Mutating a nanobody against a Rahnella fructose transporter subunit

The target is fructose PTS transporter subunit IIA from Rahnella: MTLFSSQAINLSLRGRTQAEILHELAEMAAGLGKINNPKIFAQALTVRELHGSTGFGDGVALPHTRSACVTSPGILVARTAHPVTWNASDDEPVSCWLCLMIPENGSDADTLLLSKLCRKMVNPDFIAALKTRDEHGIVELIFNAIS

The starting nanobody, numbered sequentially like the target: EVQLVESGGGLVQPGGSLRLSCAASGRTLRNFVMAWYRQAPGKGRELVAGINATGITKYADSVKGRFTISRDNAKNTLYLQMNSLRPEDTAVYYCAADANLLNFGGDLREEDEDYWGQGTLVTVSS

In silico complex, binder last:
């Protein structure tokens, strides 16, 4: 199972609220066959946000959840033109999302790769690239972060 | 730039109490797993306590029931209340934060911490 491909990128999300963005991310996940229930997945992402916002800062958030409805591990990258309130660590709105899909019984190897990707968020060059590159540039960025 | 600054260390007699503070700046850390570590002279650095974004805590067995970790997200500050201090608690105490938001109460490991303070010395001596 592939963790990431260009099909997991949507740089034109339309949502204006957190709930609308999480719904769009769940629809992307369902379209890729990564989840078996988009309503449950969106709710799981919402519950995760309530336990501590995934708004990392600099306009980027990391919505993620470990859920039984995730059938295979994966990564989504999304952007919107209109920043959305996300209760981020630096109190800035978010316009770029790195969403992680984690099965309850996923392999330790895949979980470690997703953790490695998450740690790249401390690197400002990684953040800048995630916010500005086109789809091909994003595929290269993610592949390099997880290899 | 994230900075963590510890304070509140000092000399205290056995059985005494101290409260350590760790002030964060440059970024609010309310969404991060944070922890206290300590390093006794000539020893490796060891986990003392950790706290996640929702307030779930972990403690080393050697400090359970005596130490309490807490955080005040409005002040962007982590605390360690140390009661019933013993000479073996003598160490430099370090504040740390893990930027891996996937770590929601999992293993707390020194090598996974992304930000560190400079440390504050606690000496417990009769």
């Amino acid at each position: 199972m592939t963790l990431f491909s260009s099909q997991a990128i949507n740089l034109s999300l339309r949502g204006r609220t957190q709930a609308e963005i999480l719904h769009e991310l769940a629809e992307m996940a369902a379209g890729l066959g990564k989840i078996n229930n988009p309503k449950i997945f969106a709710q799981a992402l919402t519950v995760r946000e309530l336990h501590g916002s995934t708004g990392f800062g600099d306009g980027v958030a990391l919505p993620h959840t470990r859920s039984a409805c995730v059938t295979s591990p994966g990564i989504l990258v999304a952007r919107t033109a209109h920043p959305v309130t996300w209760n981020a660590s630096d109190d800035e709105p978010v316009s770029c999302w790195l969403c992680l899909m984690i099965p309850e019984n996923g392999s330790d190897a895949d979980t470690l790769l997703l953790s490695k990707l998450c740690r790249k968020m401390v690197n400002p060059d990684f953040i800048a690239a995630l916010k500005t590159r086109d789809e091909h540039g994003i595929v290269e960025l993610i592949f390099n972060a997880i290899s | 730039e994230v900075q963590l600054v510890e304070s509140g260390g000092g000399l205290v007699q056995p059985g005494g109490s101290l409260r350590l503070s760790c002030a964060a700046s440059g970024r609010t850390l309310r969404n991060f797993v944070m922890a206290w570590y300590r390093q006794a002279p000539g020893k490796g650095r060891e986990l003392v306590a950790g706290i996640n974004a929702t307030g779930i805590t972990k403690y080393a067995d050697s400090v359970k029931g005596r130490f309490t970790i807490s955080r005040d997200n409005a002040k962007n500050t982590l605390y360690l209340q140390m009661n019933s201090l013993r000479p073996e608690d003598t160490a430099v105490y370090y504040c740390a934060a893990d930027a891996n938001l996937l770590n929601f109460g999992g293993d707390l490991r020194e090598e996974d911490e992304d930000y560190w303070g400079q440390g504050t010395l606690v000496t417990v001596s009769s």

Nothing here is measured in a laboratory: the structures and all effects on binding are a model's predictions.

Q: What does T54→V/G105→D, in the binder's CDR2 and CDR3 loops, do to the starting design?

A: The model rates it more likely to bind, and it becomes the current lead. Binder V54 rests against target H51 as threonine did, with a methyl replacing the hydroxyl, which may suit the ring better. Position 105 makes no lasting contact before or after, while binder N100 gains a hydrogen bond to target S115. Either mutation could be responsible.

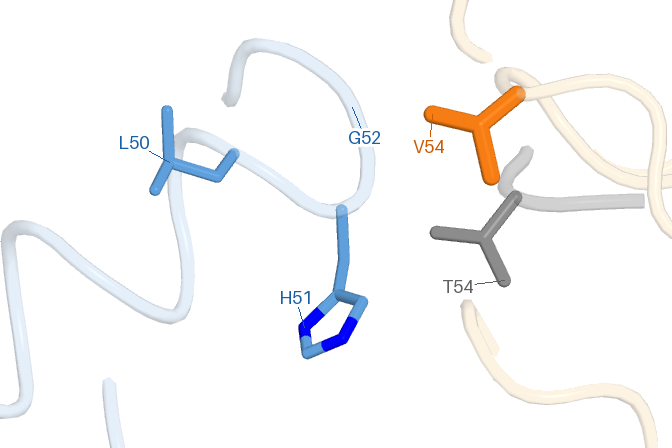
T54→V, with the old side chain gray, the new one orange, and target L50, H51 and G52 blue. Each close-up shows one of several predicted models, with close polar atoms joined by dashes; some don't hold up in repeat predictions, and the text doesn't count them.

Q: How does the current lead respond to L101→K/Y115→I, both in CDR3?

A: Predicted binding becomes less likely, so neither mutation is kept. Binder L101 lies against target T54, F56 and L62; of these, lysine keeps only F56, and the backbone hydrogen bond moves from target R48 to H64. A charge probably suits this largely nonpolar patch poorly, though I115 also loses the tyrosine's contact with target V122.

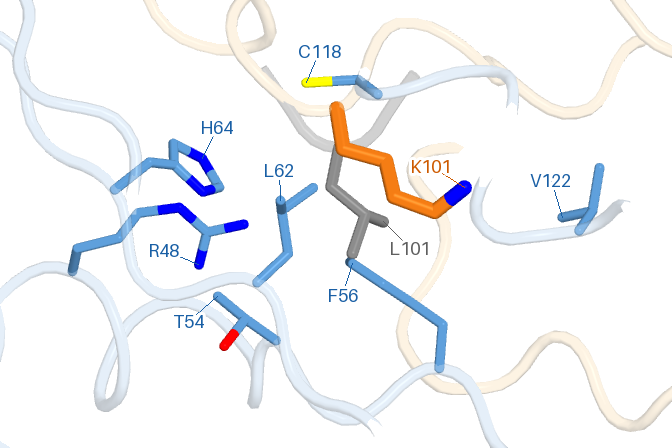
L101→K among target residues including R48, T54, F56, L62 and H64.

Q: What about L101→P/F104→E in the same loop?

A: This design is far less likely to bind, by the model, and is dropped. It cannot be placed reliably, so only the old contacts offer clues. Proline may distort the backbone that hydrogen-bonds to target R48, and glutamate removes an aromatic ring lying against target R48 and H51.

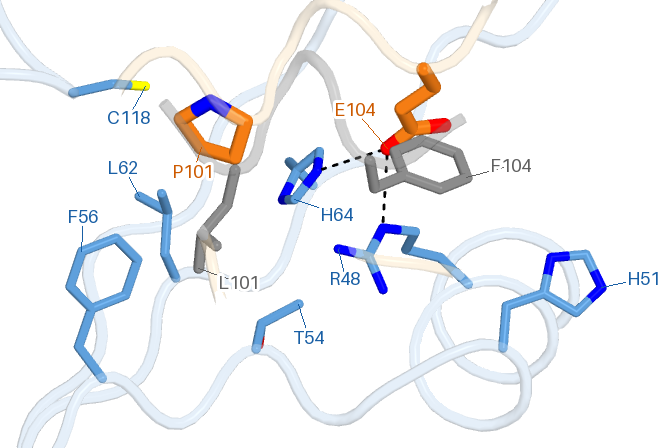
L101→P/F104→E with target residues including R48, H51, F56 and L62.

Q: What happens with R30→L/D112→M/Y115→D, spanning CDR1 and CDR3?

A: The modelled chance of binding falls sharply, and the current lead stays. In the lead, binder R30 forms a salt bridge with target D91 and hydrogen-bonds to the target backbone at N87 and A88, while binder D112 pairs with target R119. Leucine and methionine cannot supply those charges, and the tyrosine touching target V122 goes too. No dependable pose shows which loss matters most.

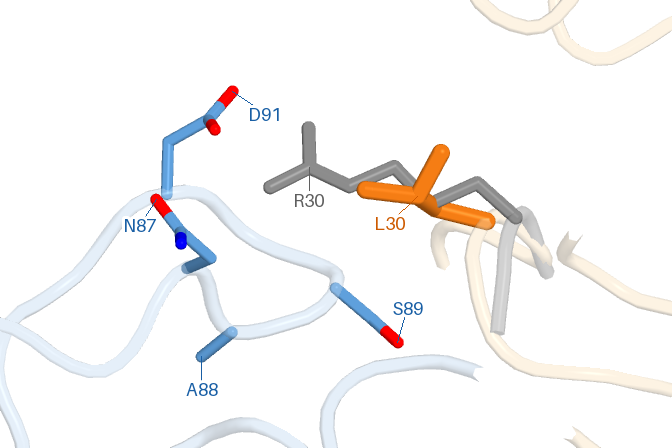
R30→L laid onto the earlier pose, beside target N87, A88, S89 and D91.

Q: And if the mutations are R30→Y/D112→E?

A: The model again finds binding much less likely, and the pair is discarded. The binder's placement is uncertain. Tyrosine cannot form the salt bridge to target D91, whereas glutamate keeps the charge that suits target R119 but adds length. Losing R30 is common to both designs and is a plausible cause, though position 112 changes in both as well.

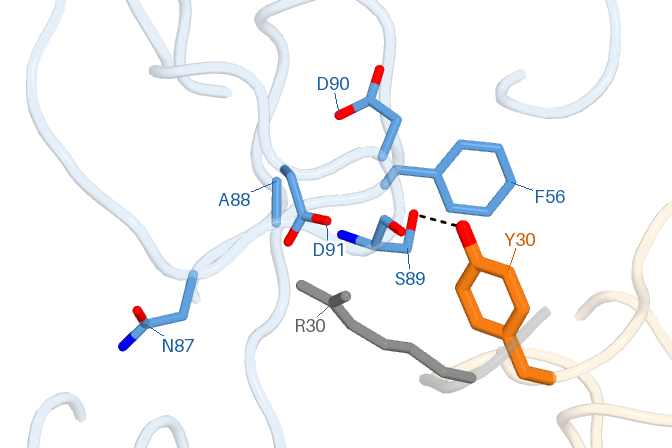
R30→Y with target residues including F56, N87, S89 and D91.

Q: How does I56→R/N100→D/L101→I, in CDR2 and CDR3, fare?

A: It is less likely to bind, by the model, and is set aside. The binder shifts, and its R56 reaches target H51 and G52. Binder D100 keeps the hydrogen bond to target S115 but leaves C118, while I101 loses the backbone bond to target R48. Salt bridges from binder R27 and R30 to target D58 and D91 also disappear, perhaps outweighing the new contacts.

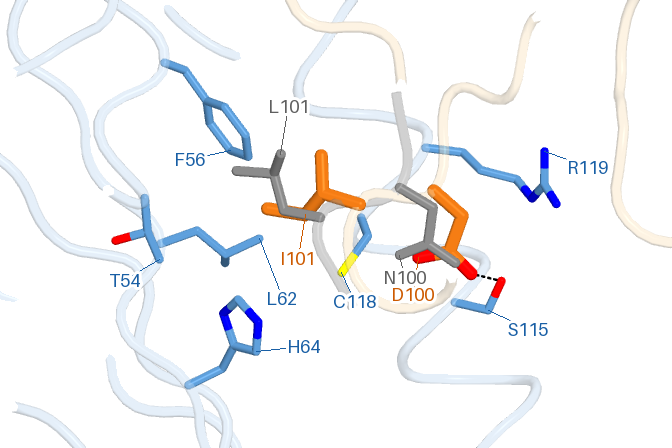
N100→D/L101→I with target residues including F56, L62, H64, S115 and R119.

Q: What follows from F32→I/N100→R, in CDR1 and CDR3?

A: Binding is predicted to be far less likely, leaving the current lead in place. Binder F32 normally meets target F56, and isoleucine gives up that aromatic pairing. Arginine at 100 would put a long, positive side chain beside target R119, where a compact asparagine bonds to target S115. Without a trustworthy pose, both explanations remain inferences.

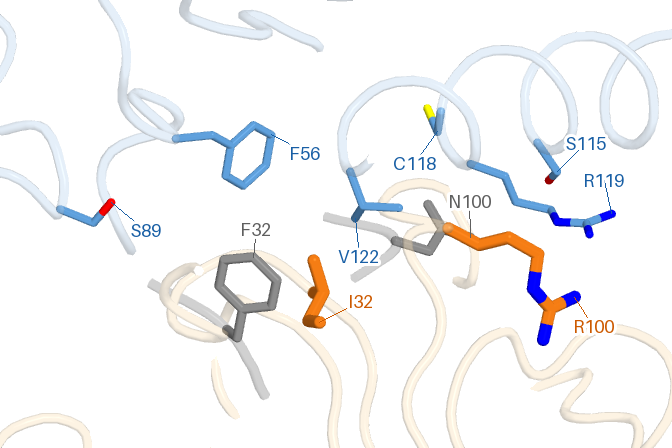
F32→I/N100→R with target residues including F56, S115, C118 and R119.

Q: What is the effect of F32→Q/N103→W, in the same two loops?

A: The model judges it much less likely to bind, so it is not kept. No reliable complex emerges. The ring facing target F56 is removed again, and a bulky tryptophan replaces an asparagine that only grazes target R119. Both F32 designs hint that the ring matters, but neither isolates it.

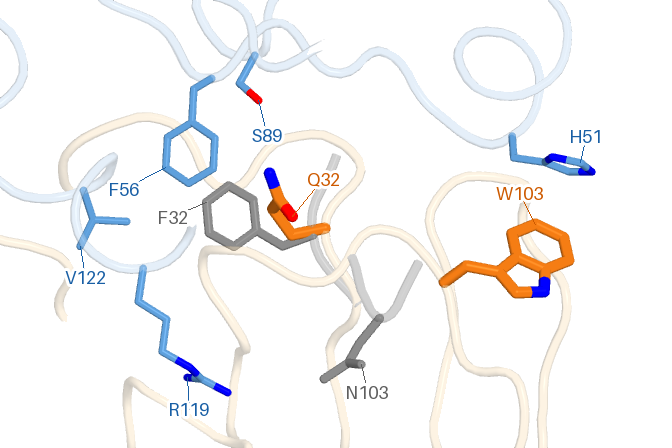
F32→Q/N103→W laid onto the earlier pose, with target residues including H51, F56 and R119.

Q: Where does N100→D/F104→L, within CDR3, leave the design?

A: Far less likely to bind, by the model, and the current lead stands. Binder D100 keeps its bond to target S115 and adds a salt bridge to R119, though it leaves C118. Binder L104 still touches target R48 and H51, while N31 loses a bond to the backbone of target G55. These modest changes do not explain so large a drop.

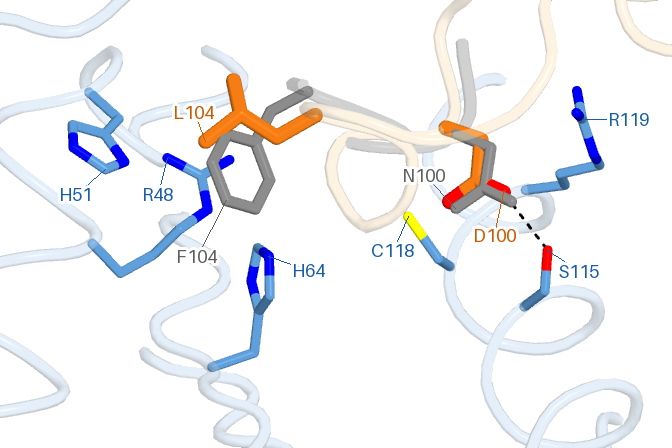
N100→D/F104→L with target residues including R48, H51, S115 and R119.

Q: What comes of the CDR3 mutations L102→I/F104→L/Y115→D?

A: The predicted likelihood of binding drops, and none is carried forward. The binder moves, and all three positions lose steady contact. Binder L102 had nestled among target H64, L100, L114, S115 and C118. Isoleucine is similarly hydrophobic but branches nearer the backbone, so shape may matter here, although the other mutations could equally cause the shift.

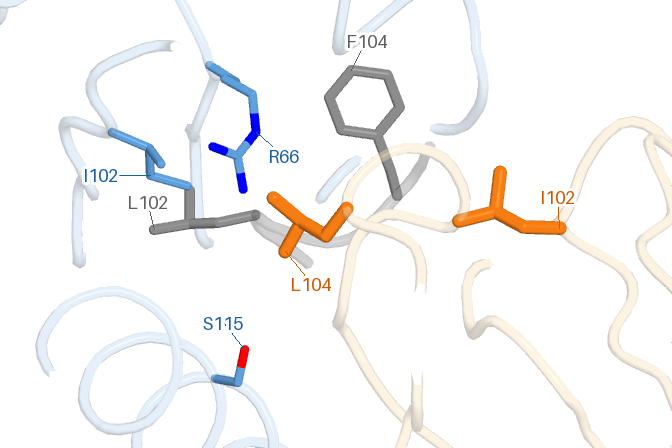
L102→I/F104→L with the old binder laid onto the new pose, near target R66, I102 and S115.

Q: How about I56→R/D107→P, in CDR2 and CDR3?

A: This design is more likely to bind, by the model, and takes over as the current lead. Neither position holds a contact with the target before or after, so direct interactions do not explain it. In CDR1, T28 and N31 gain hydrogen bonds to target S89 and N87 respectively, while N31 loses others. Proline may stiffen CDR3, but that is conjecture.

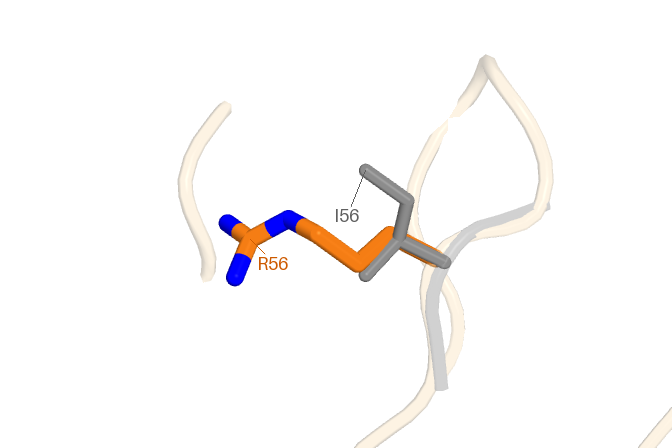
I56→R, with no target residue close enough to be drawn.

Q: What does L29→I/D98→N/N103→D, in CDR1 and CDR3, do to this lead?

A: It makes modelled binding far less likely and is rejected. Binder positions 29 and 98 have no stable contact in either design, and position 103 goes from brushing target R119 to brushing R48 and H64. The clearer losses are indirect, including the bond from binder T28 to target S89 and the salt bridge from binder R30 to target D91.

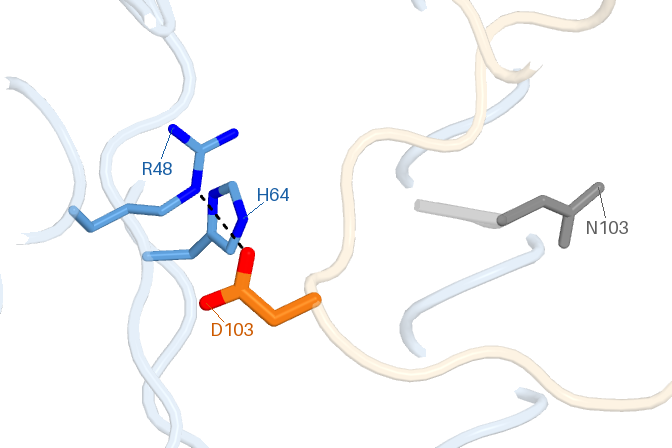
N103→D with the old binder laid onto the new pose, near target R48 and H64.

Q: And D98→N/E111→S, both in CDR3?

A: By the model, binding is much less likely here too, and the current lead is unchanged. Binder N98 only skims target R119, and position 111 has no steady contact either way. Both mutations remove negative charge. Since D98 pairs with target R119 in the starting design, a lost attraction may contribute, though the current lead shows no steady bridge there.

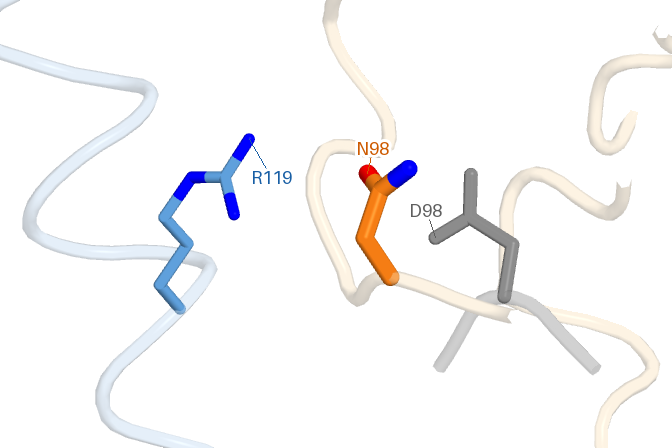
D98→N beside target R119.

Q: What happens with L29→I/N103→D/G106→L, in CDR1 and CDR3?

A: The model finds it more likely to bind, making it the current lead. The pose shifts, and binder D103 now lies against target R48, a suitable neighbor for an acid, with a backbone hydrogen bond to target H64. Binder I29 and L106 make no lasting contact, and R27 moves from target F56 to V122. L29→I/N103→D fared badly alongside D98→N, which casts further suspicion on that mutation, although G106→L also differs.

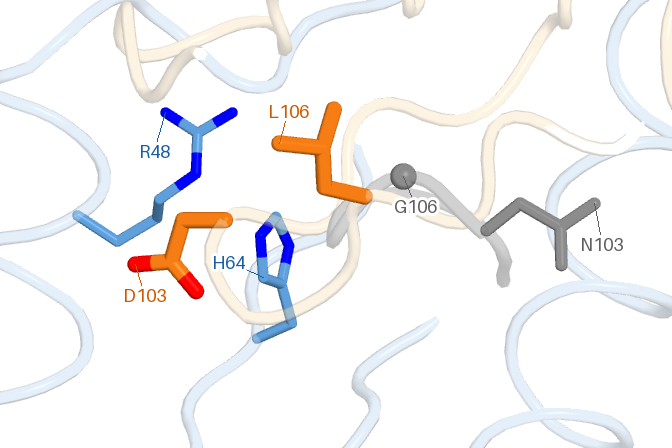
N103→D/G106→L with the old binder laid onto the new pose, near target R48 and H64.

Q: How does F104→M/P107→R, within CDR3, compare?

A: Its predicted chance of binding is much lower, and it is dropped. In the current lead, binder F104 sits among target H64, T65, R66, I102 and T111, a site that flexible methionine may fill less well. Arginine at 107 could also repel target R119, which the proline lightly touches. The new pose is too uncertain to confirm either idea.

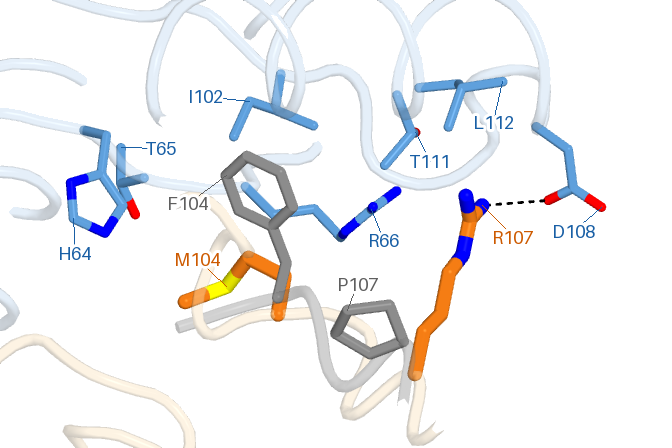
F104→M/P107→R with target residues including H64, T65, R66, I102 and T111.

Q: What results from A99→Q/D103→T/D112→K, all in CDR3?

A: Binding becomes far less likely, by the model, so the current lead stays. There is no credible pose, but charge offers a reading: the acid beside target R48 is removed, and the one paired with target R119 turns positive. Glutamine may also crowd target C118, R119 and V122, which the small alanine just reaches.

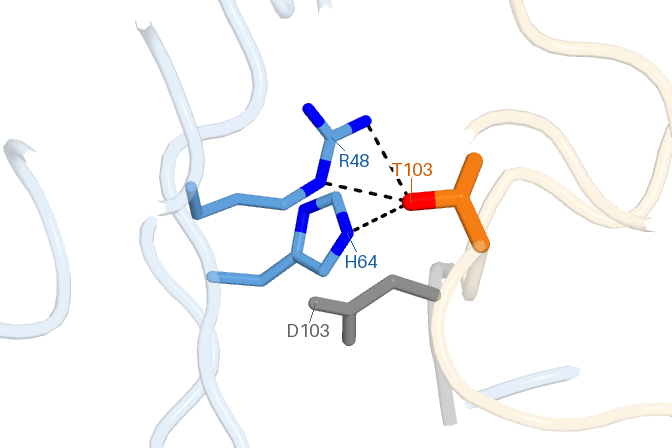
D103→T beside target R48 and H64.

Q: What does D98→K/Y115→K, at the two ends of CDR3, do?

A: The model rates it much less likely to bind, and it is not adopted. In the current lead, binder D98 forms a salt bridge with target R119 and Y115 grazes target V122. Neither lysine holds a contact. Losing the acid fits both earlier D98→N results, though position 98 never changes alone.

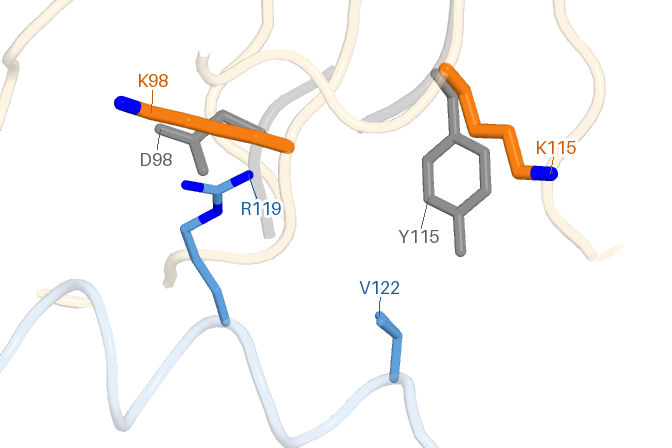
D98→K/Y115→K with target R119 and V122.

The best design overall carries L29→I/T54→V/I56→R/N103→D/G105→D/G106→L/D107→P. By the model, it is far more likely to bind than the starting nanobody, and its interface is predicted with confidence.

Its sequence is: EVQLVESGGGLVQPGGSLRLSCAASGRTIRNFVMAWYRQAPGKGRELVAGINAVGRTKYADSVKGRFTISRDNAKNTLYLQMNSLRPEDTAVYYCAADANLLDFDLPLREEDEDYWGQGTLVTVSS

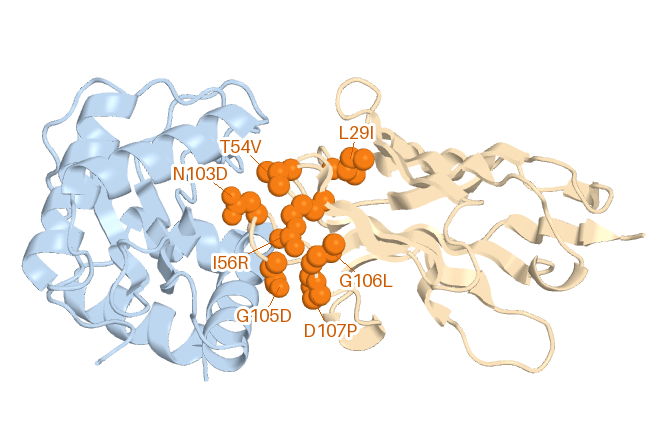
The whole final complex, with the target pale blue, the binder pale orange and side chains that differ from the start as orange spheres.

For this target, the predictions favor a hydrophobic stretch of CDR3 supported by acids. Binder L101 meets target L62 and C118 while its backbone bonds to R48 and H64. Binder L102 lies against the target helix bearing L114, S115 and C118, and aromatic F104 covers the target strands around H64 and I102. Among the binder's acids, D98 and D112 pair with target R119, D103 rests against target R48, and D105 hydrogen-bonds to target S115.

Outside CDR3, the predictions favor hydrogen-bonding R30 and N31 near target S89, R27 reaching the backbone of target V122, a small nonpolar V54 beside target H51, and probably a retained F32. They disfavor designs that remove the acids facing target R119, add positive charge to CDR3, or replace binder R30, N100, L101, L102 or F104, even where the substitute is similar. Because every design changes several positions, these preferences are firmer as a pattern than for any single residue.